The target was a thioredoxin-like fold domain-containing protein, or possibly one domain of it: MDTNTKKLRIELLVAGPPTKKCKQLIQMMTSFLEQYPDKLHLDIYYAGEAMTIIPTDGYQRDPADKNRRVPSAYINGKKIASREVPDKDDVEKILISEISKGEDNWQ

The starting nanobody, numbered sequentially along its chain, was: QVKLQQSGGGLVQPGGSLRLSCAASESILNVDILGWYRQAPGNQRELVATINRFGVTLYADSVKGRFTISRDNAKNTVYLQMNNLEPGDTAVYYCNLRPNRYNRPNAKYWGQGTQVTVSS

Co-folded model of the target and the binder:
């Protein structure tokens, strides 16, 4: 039990089975998880399935939660993509910014 | 607690093939991140491959086209087929599982490790 620290959460809402955009998004975020293995955690939610993981407060309270689109991506409970695969460099900038804030700022 | 039992591995000549297995003590049907990692002495552990519950894969660039990750949900087992092995593939290989039913985002389960040695 050496990991008492929080990790920055990435949350994906995707189709099951994943569409092409959903697969690309999953692959992108998995690659970031490996670039920052001690900092990031990836949760994947499949539309229409009961959630077994407690989402971040931001995911749960997103004003468009009844109209969440597939795929959607959230970093630290903030939506960063809707119905699209975001630019990888833009996502990395967001991740670096959130990492630099430290775990007291993470949901 | 999930236990992961690895098998396979060993000594092989360059160009050879090996198949690694990792059997889980519980169902992997709904497990979303299964992976293989490797670590050579003095180096950091690195990703080799991942597979999600719908078969979406990710490979390290160094192994693409040579290695294949697969899962057999009926046997609760994940595999790594390694073809055309090179000396640079020499490492201890670990399987990894992140089960969905834990509310601890840091929880990970690792296999015991399997030595792969590629030597002429």
């Amino acid at each position: 039990m050496d990991t008492n620290t929080k990790k920055l959460r990435i949350e994906l809402l995707v189709a099951g089975p994943p569409t092409k955009k959903c697969k690309q998004l999953i692959q992108m975020m998995t690659s970031f998880l490996e670039q920052y293995p001690d900092k990031l955690h990836l949760d994947i939610y499949y539309a229409g399935e009961a959630m077994t993981i407690i989402p971040t407060d931001g995911y749960q309270r997103d004003p468009a939660d009844k109209n969440r689109r597939v795929p959607s991506a959230y970093i630290n409970g903030k939506k960063i993509a809707s119905r699209e695969v975001p630019d990888k460099d833009d996502v990395e900038k967001i991740l670096i910014s959130e990492i630099s804030k430290g775990e007291d700022n993470w949901q | 607690q999930v236990k992961l039992q690895q098998s396979g591995g060993g000594l092989v000549q360059p160009g050879g093939s090996l198949r690694l297995s990792c059997a889980a003590s519980e169902s992997i049907l709904n497990v979303d991140i299964l992976g293989w990692y490797r670590q050579a002495p003095g180096n950091q552990r690195e990703l080799v491959a991942t597979i999600n519950r719908f078969g979406v894969t990710l490979y390290a660039d160094s192994v693409k086209g040579r290695f294949t990750i697969s899962r057999d949900n009926a046997k609760n087992t994940v595999y790594l087929q390694m073809n055309n092995l090179e000396p640079g593939d020499t490492a201890v290989y670990y399987c990894n599982l992140r089960p969905n039913r834990y509310n601890r985002p840091n929880a990970k389960y690792w296999g015991q490790g399997t030595q792969v040695t590629v030597s002429s």

Nothing was measured at the bench, and all structures and changes in binding described here are computed predictions.

The first design changed Asn52 to Ile in CDR2, where the asparagine had hydrogen-bonded to the target's Tyr46. Predicted affinity rose, and this became the parent sequence. The isoleucine lay against target Ile26 and Thr30, so covering that helix face with a nonpolar side chain was probably worth more than the hydrogen bond.

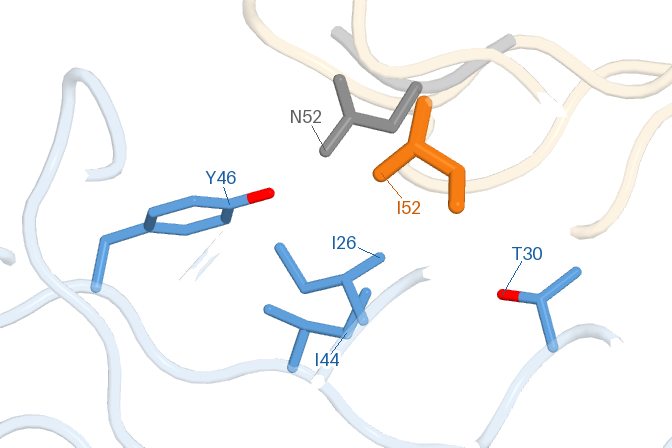
Asn52 to Ile, with the old side chain in gray, the new one in orange and target Ile26, Thr30, Ile44 and Tyr46 in blue. Dashes in these pictures mark polar contacts in a single prediction; the text follows the consensus of the predictions, so the two can differ.

In CDR3, Arg101 only grazed the target's Thr52 and Ile53. Mutating Arg101 to Gly raised predicted affinity, and the change was kept. The glycine backbone hydrogen-bonded to target His41 and Asp43, while binder Ile33 reached target Leu42 and binder Tyr102 bonded to the backbone of target Lys7. Shedding the side chain seems to have let the loop settle against the strand.

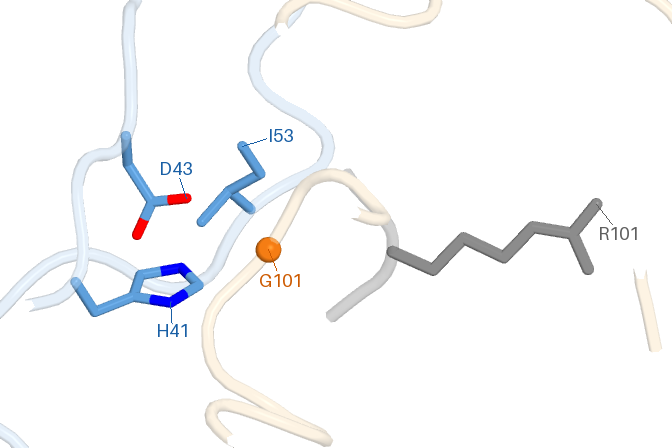
Arg101 to Gly near target His41, Asp43 and Ile53, with the old binder overlaid on the new pose.

The next design paired Asn100 to Pro with Tyr102 to Arg. Asn100 had brushed target Asp43 and Ile53, whereas Tyr102, besides its backbone bond, rested on target Lys7, Arg9 and His41. Predicted affinity fell, and the pair was dropped. The proline met target Ile53, and the arginine bonded to the backbone of target Gln107 but sat close to Lys6 and Arg9. Repulsion from those basic residues is plausible, though the proline may share the blame.

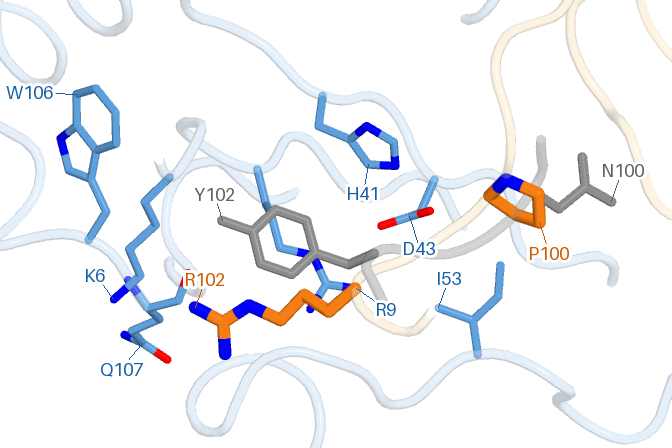
Tyr102 to Arg and Asn100 to Pro, with target Lys6, Arg9, His41, Asp43, Ile53 and Gln107.

Further along CDR3 came Pro105 to Asp, replacing a ring that leaned on target Lys7. Predicted affinity held steady, so the parent sequence stayed. The aspartate only skimmed target Asn4, suggesting that the proline's contact contributed little.

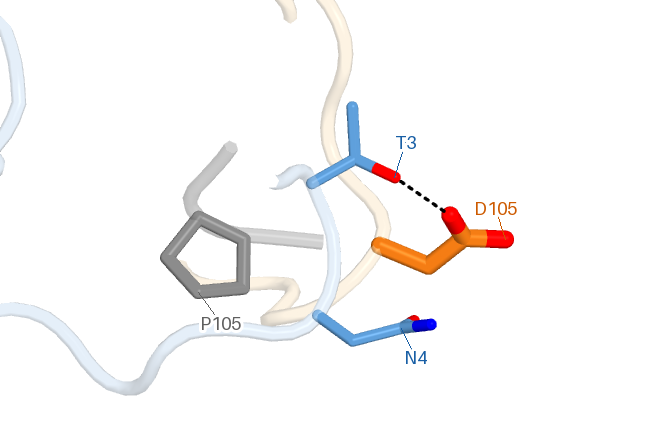
Pro105 to Asp beside target Thr3 and Asn4, with the old binder overlaid on the new pose.

Tyr102 to Trp enlarged the aromatic group lying among target Lys7, Arg9 and His41. This lowered predicted affinity and was discarded. The tryptophan retained only Arg9, with no bond to the Lys7 backbone, and binder Ile33 left target Leu42. The indole apparently could not reproduce the tyrosine's combination of fit and hydrogen bonding.

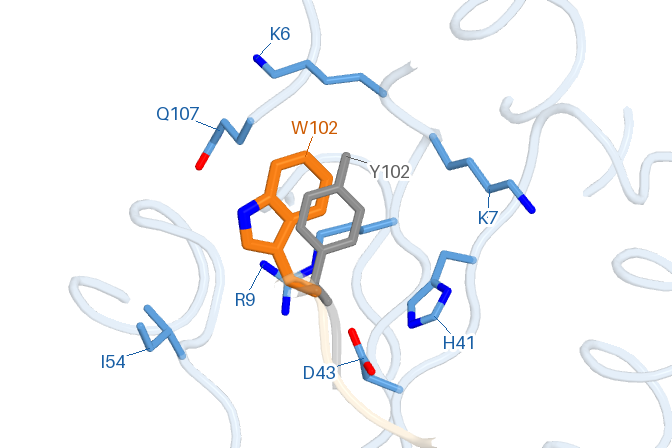
Tyr102 to Trp, with target Lys6, Lys7, Arg9, His41 and Asp43.

Back in CDR2, Leu58 to Pro altered a residue covering target Thr30 and Ser31. Predicted affinity fell sharply, and the leucine stayed. The proline touched target Gln27 and Thr30, but the nanobody moved on the target, breaking the backbone bonds from binder Thr57 to target Gln27 and from binder Gly101 to target Asp43. Proline, rigid and lacking an amide hydrogen, probably distorted this stretch of backbone.

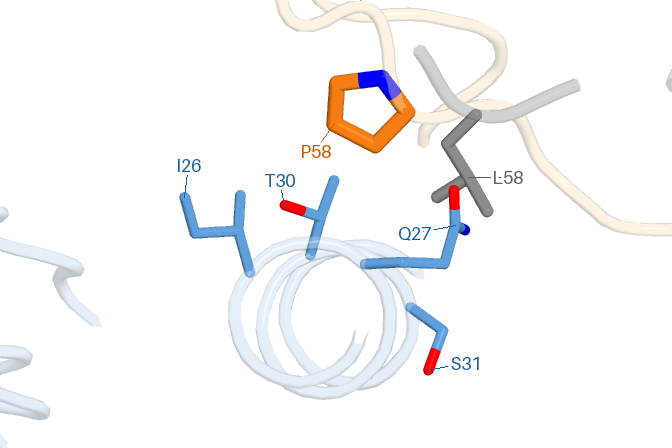
Leu58 to Pro, with target Ile26, Gln27, Thr30 and Ser31.

Leu29 to Ala in CDR1 was then combined with Arg98 to Lys in CDR3. Leu29 had no persistent partner on the target, while Arg98 contacted target Leu33 and formed a salt bridge with Glu34. Predicted affinity rose, and both mutations entered the parent sequence. Lys98 made the same interactions and Ala29 stayed clear of the target, so the contacts explain neither the gain nor which mutation produced it.

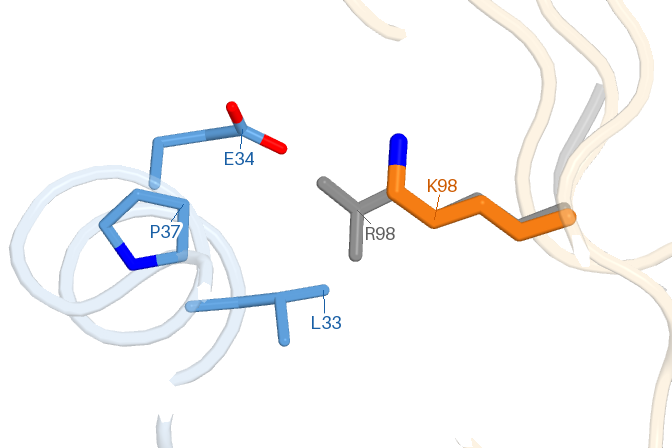
Arg98 to Lys, with target Leu33, Glu34 and Pro37.

Phe54 to Tyr added a hydroxyl to the CDR2 ring nestled against target Gly16, Pro17, Pro18 and Tyr46. Predicted affinity was essentially unchanged, and phenylalanine was retained. The tyrosine preserved those contacts and hydrogen-bonded to target Glu49, a bond that may only have repaid the cost of displacing water.

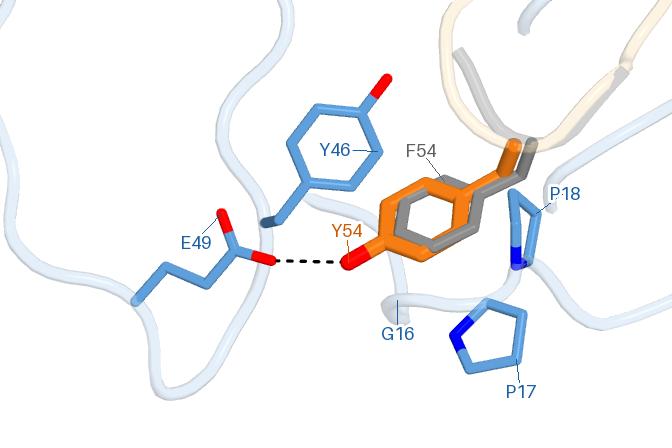
Phe54 to Tyr, with target Gly16, Pro17, Pro18, Tyr46 and Glu49.

Another design replaced that ring through Phe54 to Gln and added Arg104 to Lys, at a CDR3 residue in glancing contact with target Asp2. It was rejected after a large fall in predicted affinity. Gln54 reached target Pro18 and Tyr46 but not Gly16 or Pro17, and Lys104 found no lasting partner. Losing the flat aromatic face was the likelier cause, although the mutations were not separated.

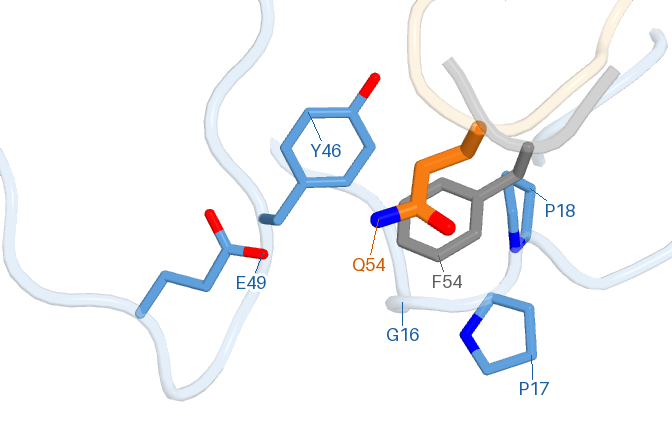
Phe54 to Gln, with target Gly16, Pro17, Pro18, Tyr46 and Glu49.

Leu58 to His came with Pro105 to Thr. The leucine had covered target Thr30 and Ser31, and in this parent sequence the proline both touched target Lys7 and bonded to it through the backbone. Predicted affinity fell steeply, and neither was kept. Thr105 merely brushed target Thr3 and Asn4. His58 kept the leucine's contacts and hydrogen-bonded to target Glu34, which lost its bonds to binder Tyr37 and Lys98. Competition for that glutamate may have been the problem, given that aspartate had been tolerated at binder position 105.

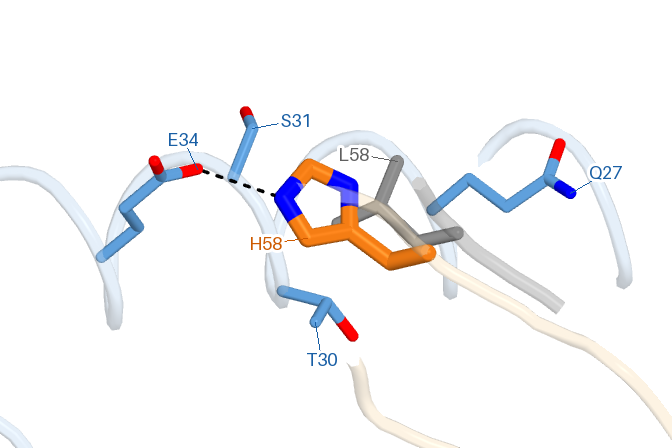
Leu58 to His, with target Gln27, Thr30, Ser31 and Glu34.

Arg104 to Val and Lys108 to Phe removed positive charges from CDR3, the first at the fringe of target Asp2 and the second near the like charge of target Lys7. There was no appreciable change in predicted affinity, and the parent sequence stood. Val104 made no stable contact, Phe108 just grazed target Lys7, and binder Pro105 slipped off that lysine. Any relief of repulsion was apparently small or offset.

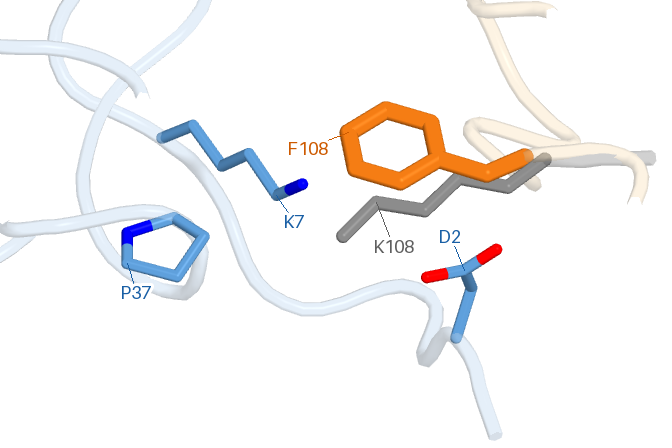
Lys108 to Phe, with target Asp2, Lys7 and Pro37.

Asp32 to Thr was tried alongside Pro105 to Val. In CDR1, Asp32 had rested on target Ile44 and hydrogen-bonded to Tyr46, while Pro105 had engaged target Lys7. Predicted affinity fell, so the design was set aside. Val105 lay against target Lys7 and His41, but Thr32 only skimmed Leu42, and binder Gly101 and Tyr102 lost their bonds to target His41 and Lys7. Either a weaker CDR1 anchor or a disturbed CDR3 could account for the loss.

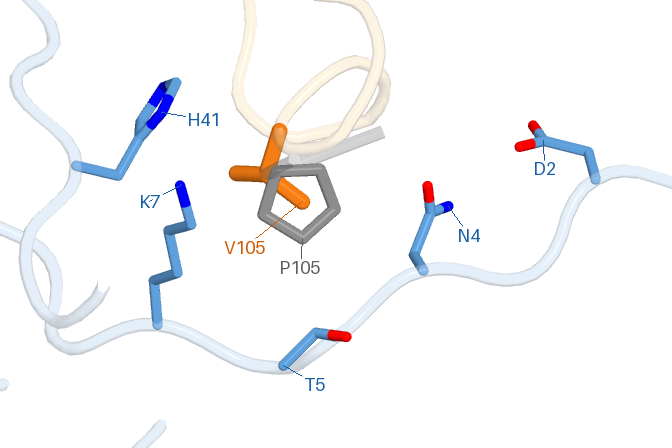
Pro105 to Val, with target Asp2, Asn4, Thr5, Lys7 and His41.

Next, Ile33 to Tyr changed the CDR1 residue on target Leu42, and Phe54 to Ile changed the ring beside the target's Gly16 to Pro18 loop and Tyr46. Predicted affinity fell a long way, and both were abandoned. Tyr33 added target Leu33 and a bond to the Leu42 backbone. Ile54 touched target Pro18, Ile26 and Tyr46 but, like glutamine, missed Gly16 and Pro17. Hydrophobicity alone may not suffice there, though the bulkier Tyr33 could also have hurt.

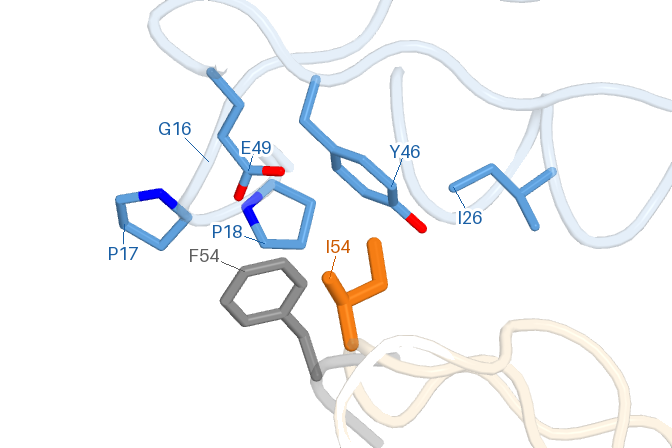
Phe54 to Ile, with target Gly16, Pro17, Pro18, Ile26, Tyr46 and Glu49.

Asn106 to Tyr replaced a CDR3 side chain hydrogen-bonded to target Lys7. With predicted affinity about level, the mutation was not adopted. The tyrosine reached target Leu33 and His41 and bonded to the Leu42 backbone, while binder Pro105 lost touch with target Lys7. One set of contacts seems to have been traded for another of similar value.

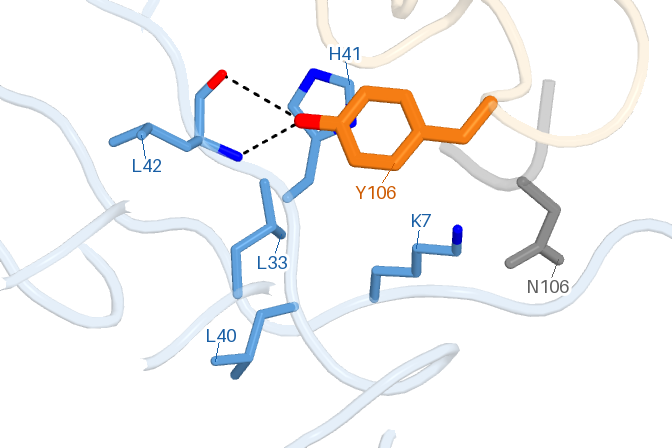
Asn106 to Tyr near target Lys7, Leu33, His41 and Leu42, with the old binder overlaid on the new pose.

Tyr102 to Trp was then made in the parent sequence containing Ala29 and Lys98, where the tyrosine still engaged target Lys7, Arg9 and His41. Predicted affinity fell again, and tyrosine stayed. This time the indole lay along target Lys6, Lys7 and Arg9. Both tryptophan designs lacked the His41 contact and the Lys7 backbone bond, which points to those interactions as the tyrosine's advantage.

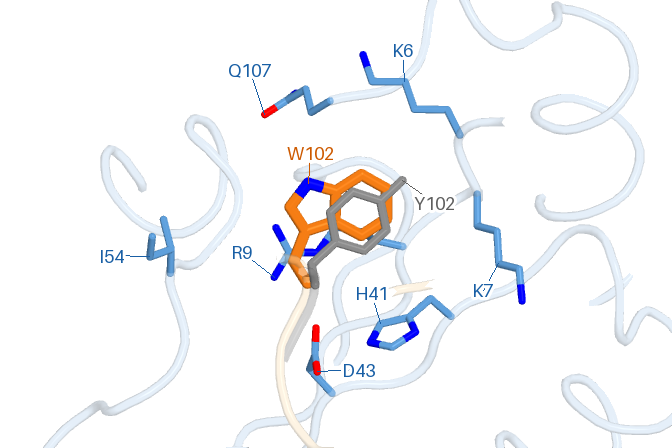
Tyr102 to Trp, shown with target Lys6, Lys7, Arg9, His41 and Asp43.

Gly101 to Asn put a side chain where the binder's backbone bonded to target His41 and Asp43. The result was lower predicted affinity, and glycine was retained. The asparagine made no sustained contact, and the bonds from binder Asp32 to target Tyr46 and from binder Tyr102 to target Lys7 disappeared. As with the original arginine, a side chain probably prevented the loop's close approach.

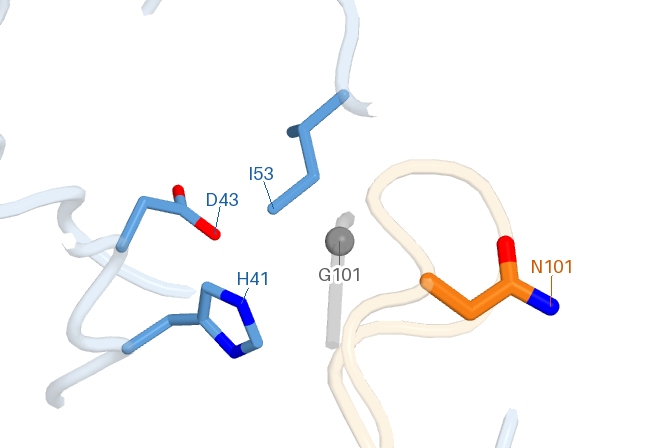
Gly101 to Asn, with target His41, Asp43 and Ile53.

Asp32 to Asn, at the residue touching target Ile44 and bonded to Tyr46, was paired with Lys108 to Asp, near target Lys7. Predicted affinity rose, giving a new parent sequence. Asn32 kept the aspartate's contacts and added a bond to the Ile44 backbone, plausibly because its amide can donate hydrogen bonds. Asp108 had no steady partner but removed a like charge, and binder Arg104 and Asn106 settled against target Lys6 and Lys7, respectively. Either mutation, or both, could have helped.

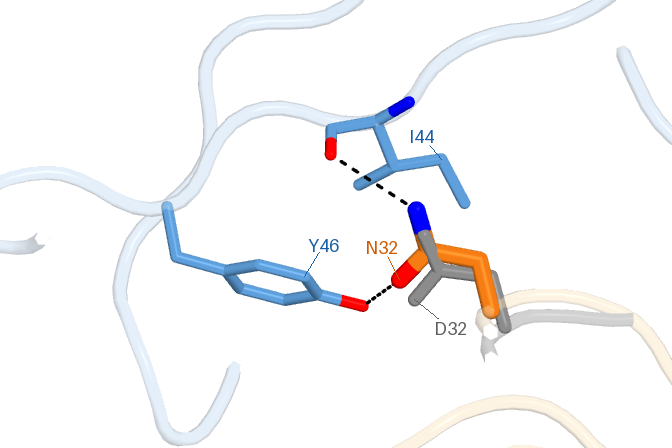
Asp32 to Asn, with target Ile44 and Tyr46.

Arg53 to Met and Phe54 to Gly changed adjacent CDR2 residues. Both had leaned on target Tyr46, with the arginine also forming a salt bridge to Glu49 and the ring covering Gly16, Pro17 and Pro18. Predicted affinity fell heavily, leaving the parent sequence in place. Met53 held target Tyr46 and bonded to it through the backbone, but Gly54 hardly reached the target, and binder Asn32 lost its Tyr46 bond. The missing ring and salt bridge probably both mattered.

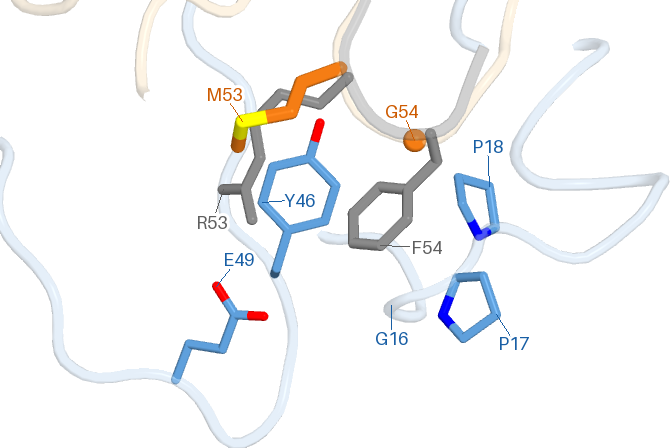
Phe54 to Gly and Arg53 to Met, with target Gly16, Pro17, Pro18, Tyr46 and Glu49.

The best design overall carried Leu29 to Ala, Asp32 to Asn, Asn52 to Ile, Arg98 to Lys, Arg101 to Gly and Lys108 to Asp. Its predicted affinity was far above that of the start, and its interface was modelled with confidence.

Its sequence was: QVKLQQSGGGLVQPGGSLRLSCAASESIANVNILGWYRQAPGNQRELVATIIRFGVTLYADSVKGRFTISRDNAKNTVYLQMNNLEPGDTAVYYCNLKPNGYNRPNADYWGQGTQVTVSS

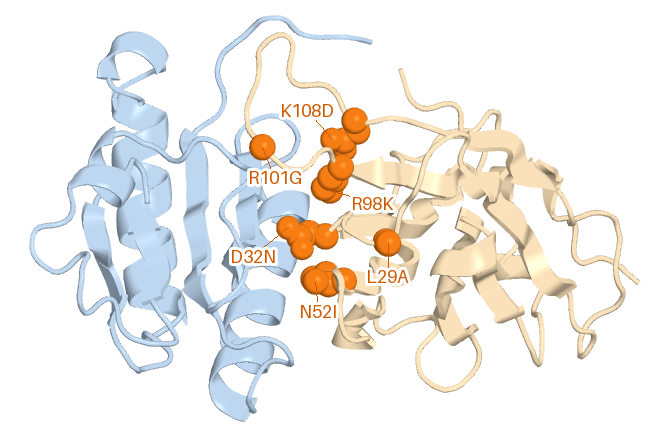
The final complex, with the target in pale blue, the binder in pale orange and side chains that differ from the start as orange spheres.

Against this target, the predictions favored an aromatic ring, Phe or Tyr, at binder position 54 to cover target Gly16, Pro17, Pro18 and Tyr46. They favored nonpolar side chains, Ile52 and Leu58, along the target helix bearing Ile26 and Thr30. At the target's His41 to Tyr46 strand, the preferred binder offered close hydrogen bonding through Gly101 and probably Asn32, with Tyr102 spanning target Lys7, Arg9 and His41. Binder Tyr37 on target Glu34 and binder Arg53 on target Glu49 persisted from start to finish, though neither was tested alone. Binder positions 104 to 108 looked more permissive.

The predictions argued against a side chain at binder position 101, tryptophan at 102 and proline at 58. Less directly, since the mutations came in pairs, they disfavored a nonaromatic residue at 54, a new competitor for target Glu34, and added positive charge beside target Lys6 and Arg9.